Engineer: How does a binder grip a mostly helical surface that mixes oily and aromatic side chains with charged ones? The target is a clostridial anti-sigma regulatory factor, a Ser/Thr protein kinase: MEDYSLQTILTSKIEAGDFSSGGEASSNLKEILRKLGVSSDIIRKIAIITYELEMNIIIHSVGGKLKARVSPQVVKVIATDKGPGIEDVDKAFQPGFSTASDSIREMGFGAGMGLCNIKQCSDQLDVETELNVGTTIVASICL

The binder is a nanobody, numbered sequentially rather than by an antibody scheme: QVQLVESGGGLVQPGRSLRLSCAASGYTVGRLNNAWYRQAPGKQRELVASIEFLGLTAYADSVKGRFTISRDNGKNTVYLQMNSLKPEDTAVYYCNVIFGNYWGQGTQVTVSS

The predicted pose of the binder on its target:
């Protein structure tokens, strides 16, 4: 039953609060996919997904892991963190919702759009979360 | 630790230009979303221009066609070129990383005859 065509192409440990490495996982995955010949439109979607997932771990968790797996038909970006979990998953993906600082929300630009951006860029999105344990998000993009 | 130092403000006449600089440390400018904000006396801080990590830029309607955001990844610096300045552009200008709450002192821009 395992899809043996899926291969892991990126594994990154993401430390909470580590803005110095911020954006590194997204940048690395973009380069890997470019070398694999993935179209620029799909790479853009995956880079946005990976960026937002990486930022969620840095800003909103106590650390986590980001993994990308690929087959000829799909790219999966998997983010796992040990953060506070998501209380209301449906609400968290609505535009404008955010646990980011009030100054970001007040400015309106980029605020509350992270999880919404992930959903908009994904062909399939799976979320498992438990309060005070953590969250796993699997974003899938058809090639 | 994220640090942002704005510079390049001053007193200028209407119609003139200024170039603002934001020297960043504690993160890589080219890997995150960066923005310029401004706050005029008695008003809320507002977004002026942004540059996403993939290079896409956006502008407030009041500055479109006059202001240009850019970055130099080698200097880890974000810029705001402000042309055709108007008295309404008078404000303290701040840079920031989007998603961050890291505010420096800002740089004062005053447009007055």
């Amino acid at each position: 039953m395992e899809d043996y065509s899926l291969q892991t192409i990126l594994t990154s440990k993401i430390e909470a609060g580590d803005f110095s490495s911020g954006g590194e996982a997204s940048s690395n995955l973009k380069e890997i996919l470019r070398k694999l010949g993935v179209s620029s439109d799909i790479i853009r979607k995956i880079a946005i997904i990976t960026y937002e997932l990486e930022m969620n771990i840095i800003i909103h968790s106590v650390g986590g892991k980001l993994k990308a797996r690929v087959s000829p038909q799909v790219v999966k970006v998997i983010a796992t963190d040990k953060g506070p979990g998501i209380e209301d998953v449906d609400k968290a993906f609505q535009p404008g919702f955010s646990t980011a600082s009030d100054s970001i929300r007040e400015m309106g630009f980029g605020a509350g759009m992270g999880l919404c951006n992930i959903k908009q860029c994904s062909d399939q999105l799976d979320v498992e979360t438990e309060l005070n344990v953590g969250t796993t998000i699997v974003a899938s993009i058809c090639l | 630790q994220v640090q942002l130092v704005e510079s390049g403000g001053g007193l200028v006449q209407p119609g003139r230009s200024l170039r603002l600089s934001c020297a960043a440390s504690g993160y890589t400018v080219g890997r995150l979303n960066n923005a310029w904000y401004r706050q005029a006396p008695g008003k809320q801080r507002e977004l002026v221009a942004s540059i996403e990590f993939l290079g896409l830029t956006a502008y407030a309607d009041s500055v479109k066609g006059r202001f240009t955001i850019s970055r130099d990844n080698g200097k880890n610096t974000v810029y705001l070129q402000m042309n055709s300045l108007k008295p309404e552009d008078t404000a303290v200008y701040y840079c920031n990383v989007i998603f961050g709450n890291y505010w420096g002192q800002g740089t004062q821009v005053t447009v007055s005859s």

Analyst: It has to cover hydrophobic groups without stranding polar ones away from water. All the structures and outcomes we discuss are computed predictions, plausible but never measured.

Engineer: Does isoleucine in place of the binder's Tyr102 weaken or strengthen its grip?

Analyst: Weakens it, by prediction. This CDR3 tyrosine rests against the target's Phe19, and the mutant has no reliable bound arrangement. A side chain that branches near the backbone may meet that ring poorly. The starting design stays.

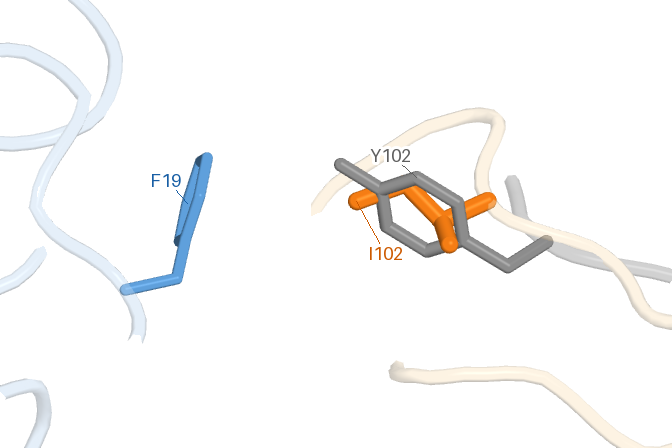
Isoleucine in place of Tyr102 beside target Phe19, with the old side chain gray, the new one orange and the target blue. Only one of the repeated predictions is pictured each time, with dashes for its possible hydrogen bonds; the text follows the consensus of the predictions, so the two can differ.

Engineer: Weaker or stronger with asparagine in place of Leu54, threonine in place of Phe99 and alanine in place of Gly100?

Analyst: Stronger, as modelled. Ala100 reaches the target's Phe19, where glycine had no lasting contact. Thr99 only grazes target Ile59, which phenylalanine covered. Asn54 gives up target Ala47 and Ile48, though the binder's Phe53 picks up Ile48. The new methyl against Phe19 may help, but no edit can be credited alone. This becomes the best design so far.

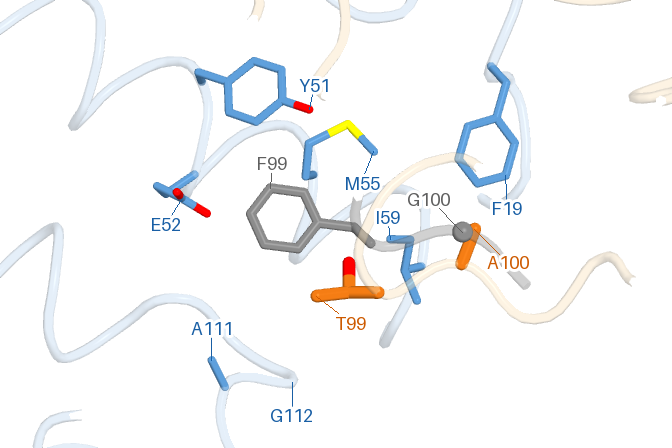
Threonine in place of Phe99 and alanine in place of Gly100, with target Phe19, Met55 and Ile59.

Engineer: Say we add leucine in place of Tyr27 and tryptophan in place of Tyr102. Gain, loss or no real change?

Analyst: A large predicted loss. Both tyrosines lean on the target's Phe19, and the mutant cannot be placed with confidence. Reshaping two neighbours of that ring together may spoil the fit.

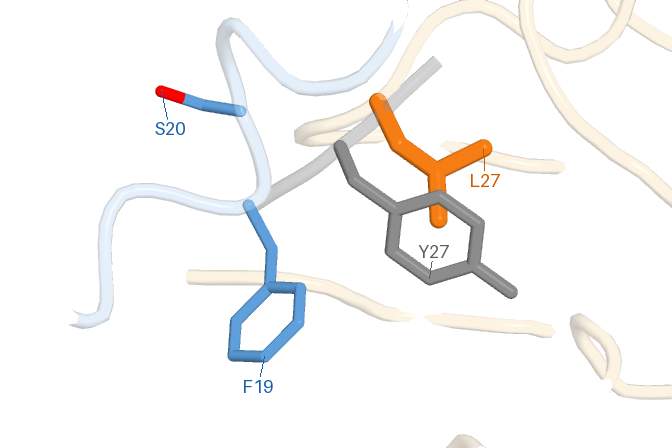
Leucine in place of Tyr27, with target Phe19 and Ser20.

Engineer: Do arginine in place of Asn33, serine in place of Val97 and threonine in place of Tyr102 loosen or tighten the grip?

Analyst: They are predicted to loosen it greatly. Asn33 lies against the target's Tyr51 and makes a backbone hydrogen bond to it. Val97 brushes target Phe19 and Met55, and Tyr102 covers Phe19. No dependable pose emerges, so I can only suggest that arginine crowds Tyr51 or that small polar groups suit Phe19 poorly.

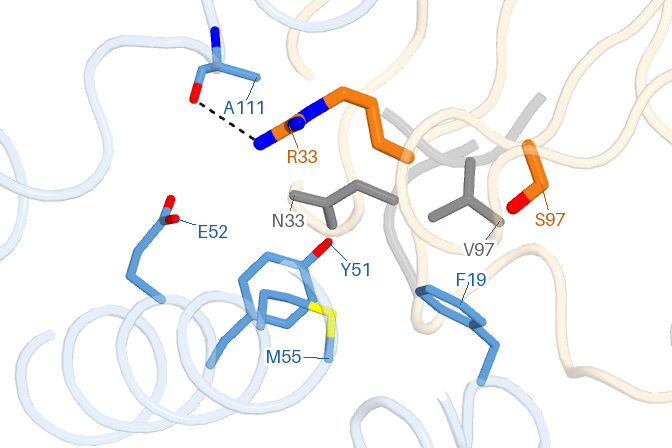
Arginine in place of Asn33 and serine in place of Val97, with target Phe19, Tyr51 and Met55.

Engineer: Weaker or stronger with leucine in place of Tyr27 and asparagine in place of Thr28?

Analyst: Weaker, in the prediction. Leucine keeps the contact with the target's Phe19, while position 28 trades a faint touch on target Ser20 for one on Phe19. Those contacts don't explain the decline.

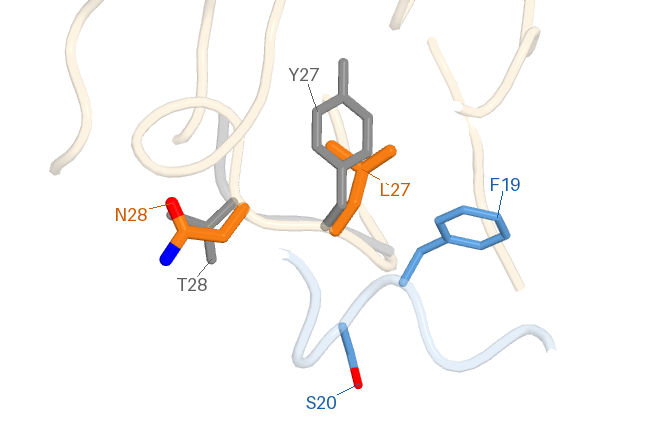
Leucine in place of Tyr27 and asparagine in place of Thr28, with target Phe19 and Ser20.

Engineer: Suppose we put tryptophan in place of Ala58 and valine in place of Tyr59. Gain or loss?

Analyst: A large computed loss. Neither CDR2 residue holds the target steadily in the best design so far, yet the mutant has no convincing placement. Lost contacts can't account for that. Tryptophan's bulk or a disturbance within the nanobody might.

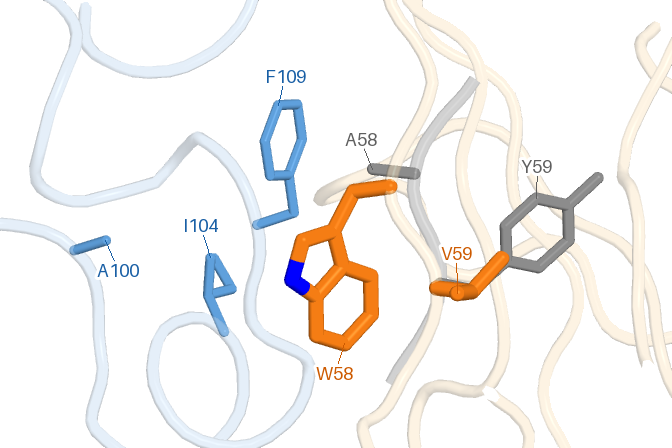
Tryptophan in place of Ala58 and valine in place of Tyr59, with target Ile104 and Phe109.

Engineer: Would lysine in place of Ser50 and tryptophan in place of Ile98 weaken or strengthen binding?

Analyst: Weaken it sharply, as predicted. Ser50 only skims the target's Met107, and Ile98 its Ile59. Both replacements are much larger and one is charged, so they may not fit beside these oily residues, though the mutant's pose is too uncertain to tell.

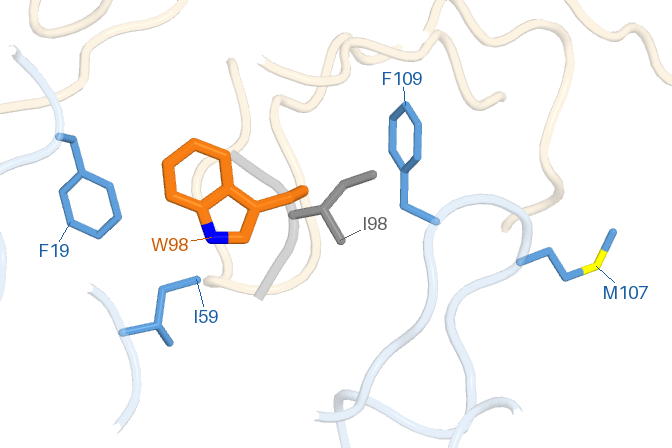
Tryptophan in place of Ile98, with target Ile59, Met107 and Phe109.

Engineer: Weaker or stronger with methionine in place of Arg31?

Analyst: Far weaker, by prediction. This CDR1 arginine lies across the target's Gly23 and Glu24 and forms a salt bridge with the glutamate. Methionine offers a long chain without the charge, and no trustworthy pose remains. Since the edit comes alone, I infer that arginine's charged tip matters here.

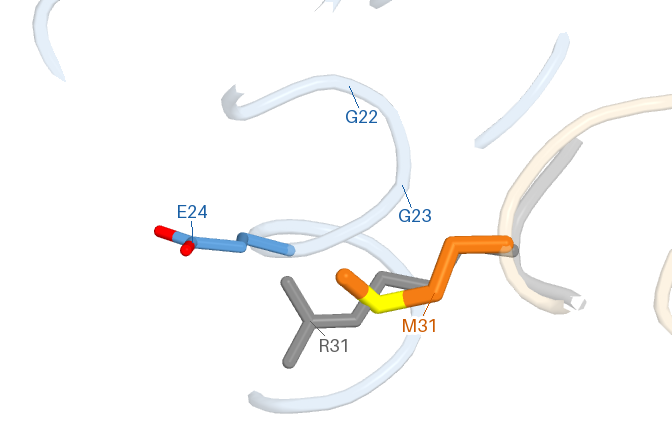
Methionine in place of Arg31, laid onto the earlier design's pose, with target Gly22, Gly23 and Glu24.

Engineer: Say we introduce serine in place of Gly30, alanine in place of Leu32 and tyrosine in place of Phe53. Gain, loss or neither?

Analyst: A large modelled loss. Leu32 sits against the target's Gly22, Tyr51 and Met55, and Phe53 against its Ala47, Ile48 and Tyr51, while Gly30 has no stable contact. The mutant finds no clear seat. Alanine could leave a cavity and tyrosine could bury a hydroxyl, but the three effects can't be separated.

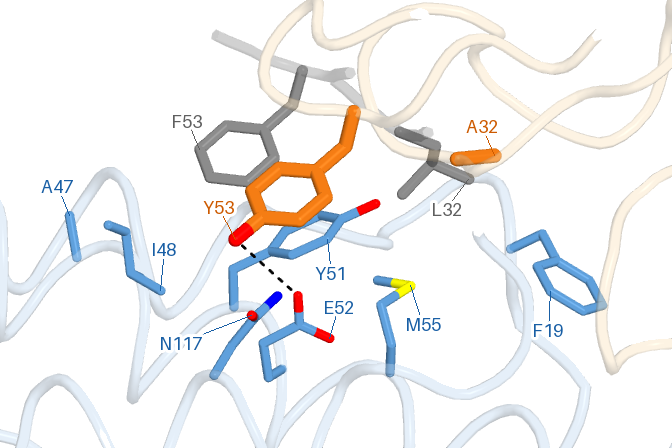
Tyrosine in place of Phe53 and alanine in place of Leu32, with target Ala47, Ile48, Tyr51 and Met55.

Engineer: Do leucine in place of Asn54 and methionine in place of Tyr102 weaken or strengthen the hold?

Analyst: Strengthen it, as computed. The restored leucine meets the target's Ile48, whereas asparagine had no steady partner, and methionine keeps the contact with target Phe19. Leucine plausibly buries more oily surface, and flexible methionine may mould to the ring. Either could be responsible, and both carry forward.

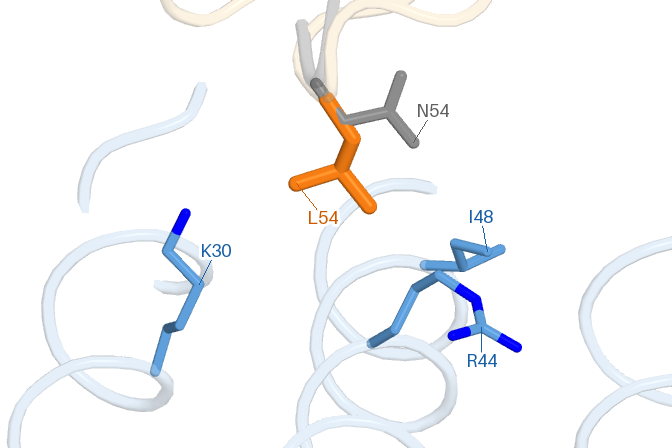
Leucine in place of Asn54, with target Lys30, Arg44 and Ile48.

Engineer: Weaker or stronger with isoleucine in place of Phe53 and valine in place of Ile98?

Analyst: Weaker, as modelled. Ile53 keeps the target's Tyr51 but loses Ala47 and Ile48, and the binder's Val2 leaves target Phe19. Position 98 has no lasting contact either way. That suggests the ring spans this helix better, although the edits aren't isolated.

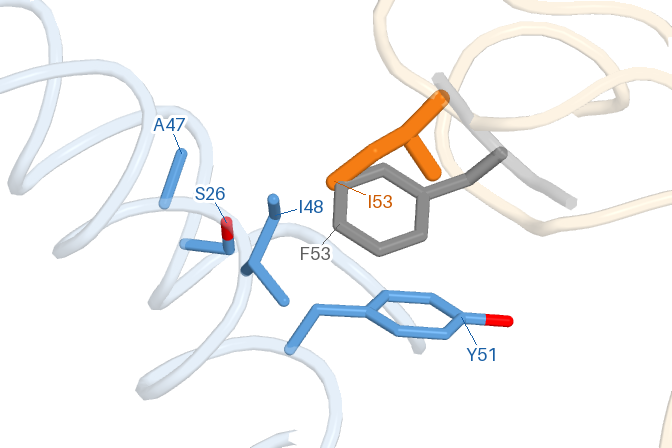
Isoleucine in place of Phe53, with target Ala47, Ile48 and Tyr51.

Engineer: Suppose we use aspartate in place of Ser50, methionine in place of Leu54 and serine in place of Thr99. Gain or loss?

Analyst: A predicted loss. Position 54 moves from the target's Ile48 to its Lys30 and Arg44, Asp50 loses a light touch on target Phe109, and Ser99 makes only glancing contacts. The binder shifts, breaking Arg31's salt bridge to target Glu24 and Val2's contact with target Phe19. That shift may be the cost, whichever edit causes it.

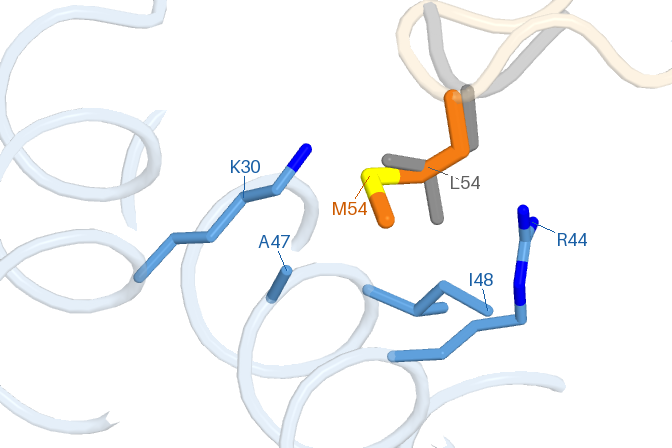
Methionine in place of Leu54, with target Lys30, Arg44 and Ile48.

Engineer: Does glycine in place of Thr99 weaken or strengthen the grip?

Analyst: Strengthens it, by prediction. Threonine only brushes the target's Ile59 and Gly112, and glycine still brushes Ile59. Elsewhere, the binder's Val97 settles onto target Phe19 as Val2 leaves it, and the binder's Gly26 loses its backbone hydrogen bond with target Ser20. Glycine may give CDR3 the freedom to fit around Phe19. It joins the best design so far.

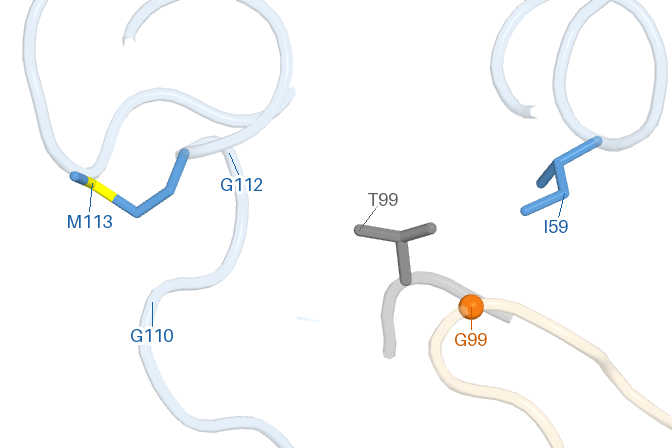
Glycine in place of Thr99, with target Ile59 and Gly112.

Engineer: Weaker or stronger with valine in place of Tyr27?

Analyst: Weaker, as computed. Tyrosine now only grazes the target's Phe19 and Ser20, while valine sits properly against Phe19, so contacts don't explain it. Both leucine mutants also fall behind, and perhaps tyrosine supports the shape of CDR1.

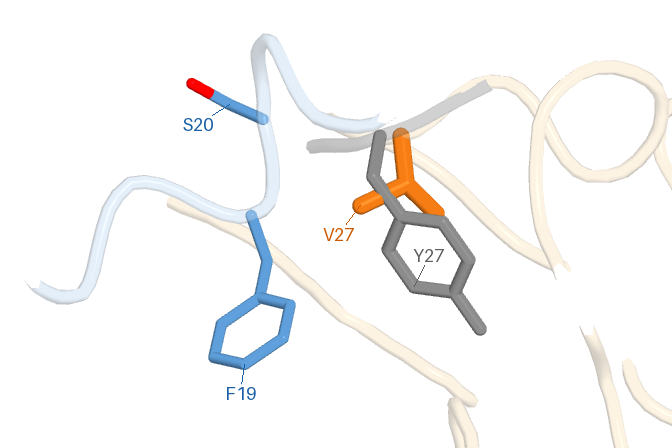
Valine in place of Tyr27, with target Phe19 and Ser20.

Engineer: Say we put glutamine in place of Arg31 and asparagine in place of Phe53. Gain, loss or no real change?

Analyst: A large predicted loss. Gln31 keeps the target's Gly23 but loses Glu24, and Asn53 keeps target Tyr51 but loses Ala47. The binder's Leu54 and Val97 also come away from the target, although Val2 and Gly26 recover their earlier contacts. Losing the charge and losing the ring probably both hurt, in line with earlier mutants.

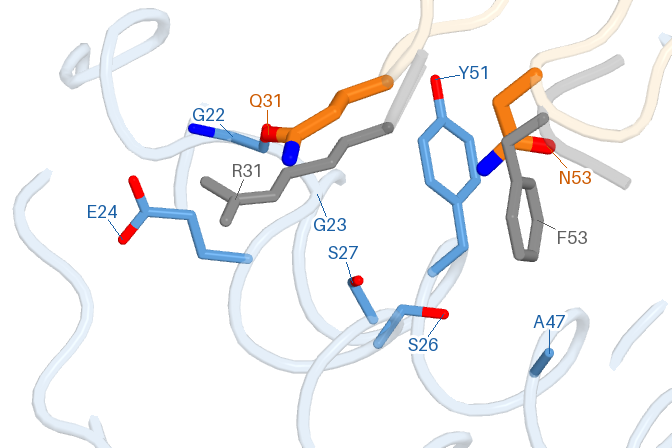
Glutamine in place of Arg31 and asparagine in place of Phe53, with target Gly23, Glu24, Ala47 and Tyr51.

Engineer: Do serine in place of Gly26, isoleucine in place of Leu32 and phenylalanine in place of Tyr59 loosen or tighten the hold?

Analyst: Loosen it, in the prediction. Ile32 keeps the target's Gly22 and Tyr51 but misses Met55, and the binder's Val97 leaves target Phe19. Ser26 restores the backbone hydrogen bond to target Ser20, while Phe59 stays peripheral. Leucine, branching farther out, may reach Met55 better, though the other edits could contribute.

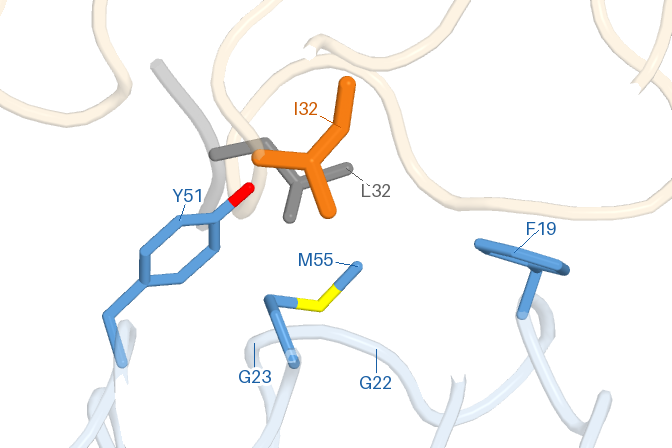
Isoleucine in place of Leu32, with target Gly22, Tyr51 and Met55.

Engineer: Which design comes out best overall?

Analyst: The one with glycine in place of Phe99, alanine in place of Gly100 and methionine in place of Tyr102. It is predicted to bind far better than the start, with moderate confidence in the interface: QVQLVESGGGLVQPGRSLRLSCAASGYTVGRLNNAWYRQAPGKQRELVASIEFLGLTAYADSVKGRFTISRDNGKNTVYLQMNSLKPEDTAVYYCNVIGANMWGQGTQVTVSS

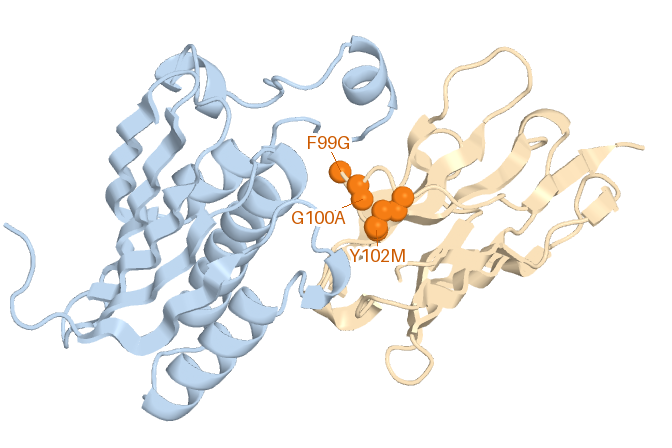
The whole final complex, target pale blue and binder pale orange, with side chains that differ from the start as orange spheres.

Engineer: So what does this target want from a binder?

Analyst: The predictions favor hydrophobic cover with one well-placed positive charge, Arg31 beside the target's Glu24. Leu32, Asn33 and aromatic Phe53 gather around target Tyr51, with Leu32 extending to Met55, and Leu54 covers target Ile48. Nonpolar Val97, Ala100 and Met102 surround target Phe19, apparently helped by glycine at 99. The framework's Leu47 and Ala60 meet target Phe109.

They also favor keeping the binder's Tyr27, and avoiding a neutral residue at 31 or branching near the backbone at 102. Less certainly, since those edits come in groups, they argue against reshaping Leu32, Asn33 or Phe53 and against bulky side chains at 50, 58 and 98.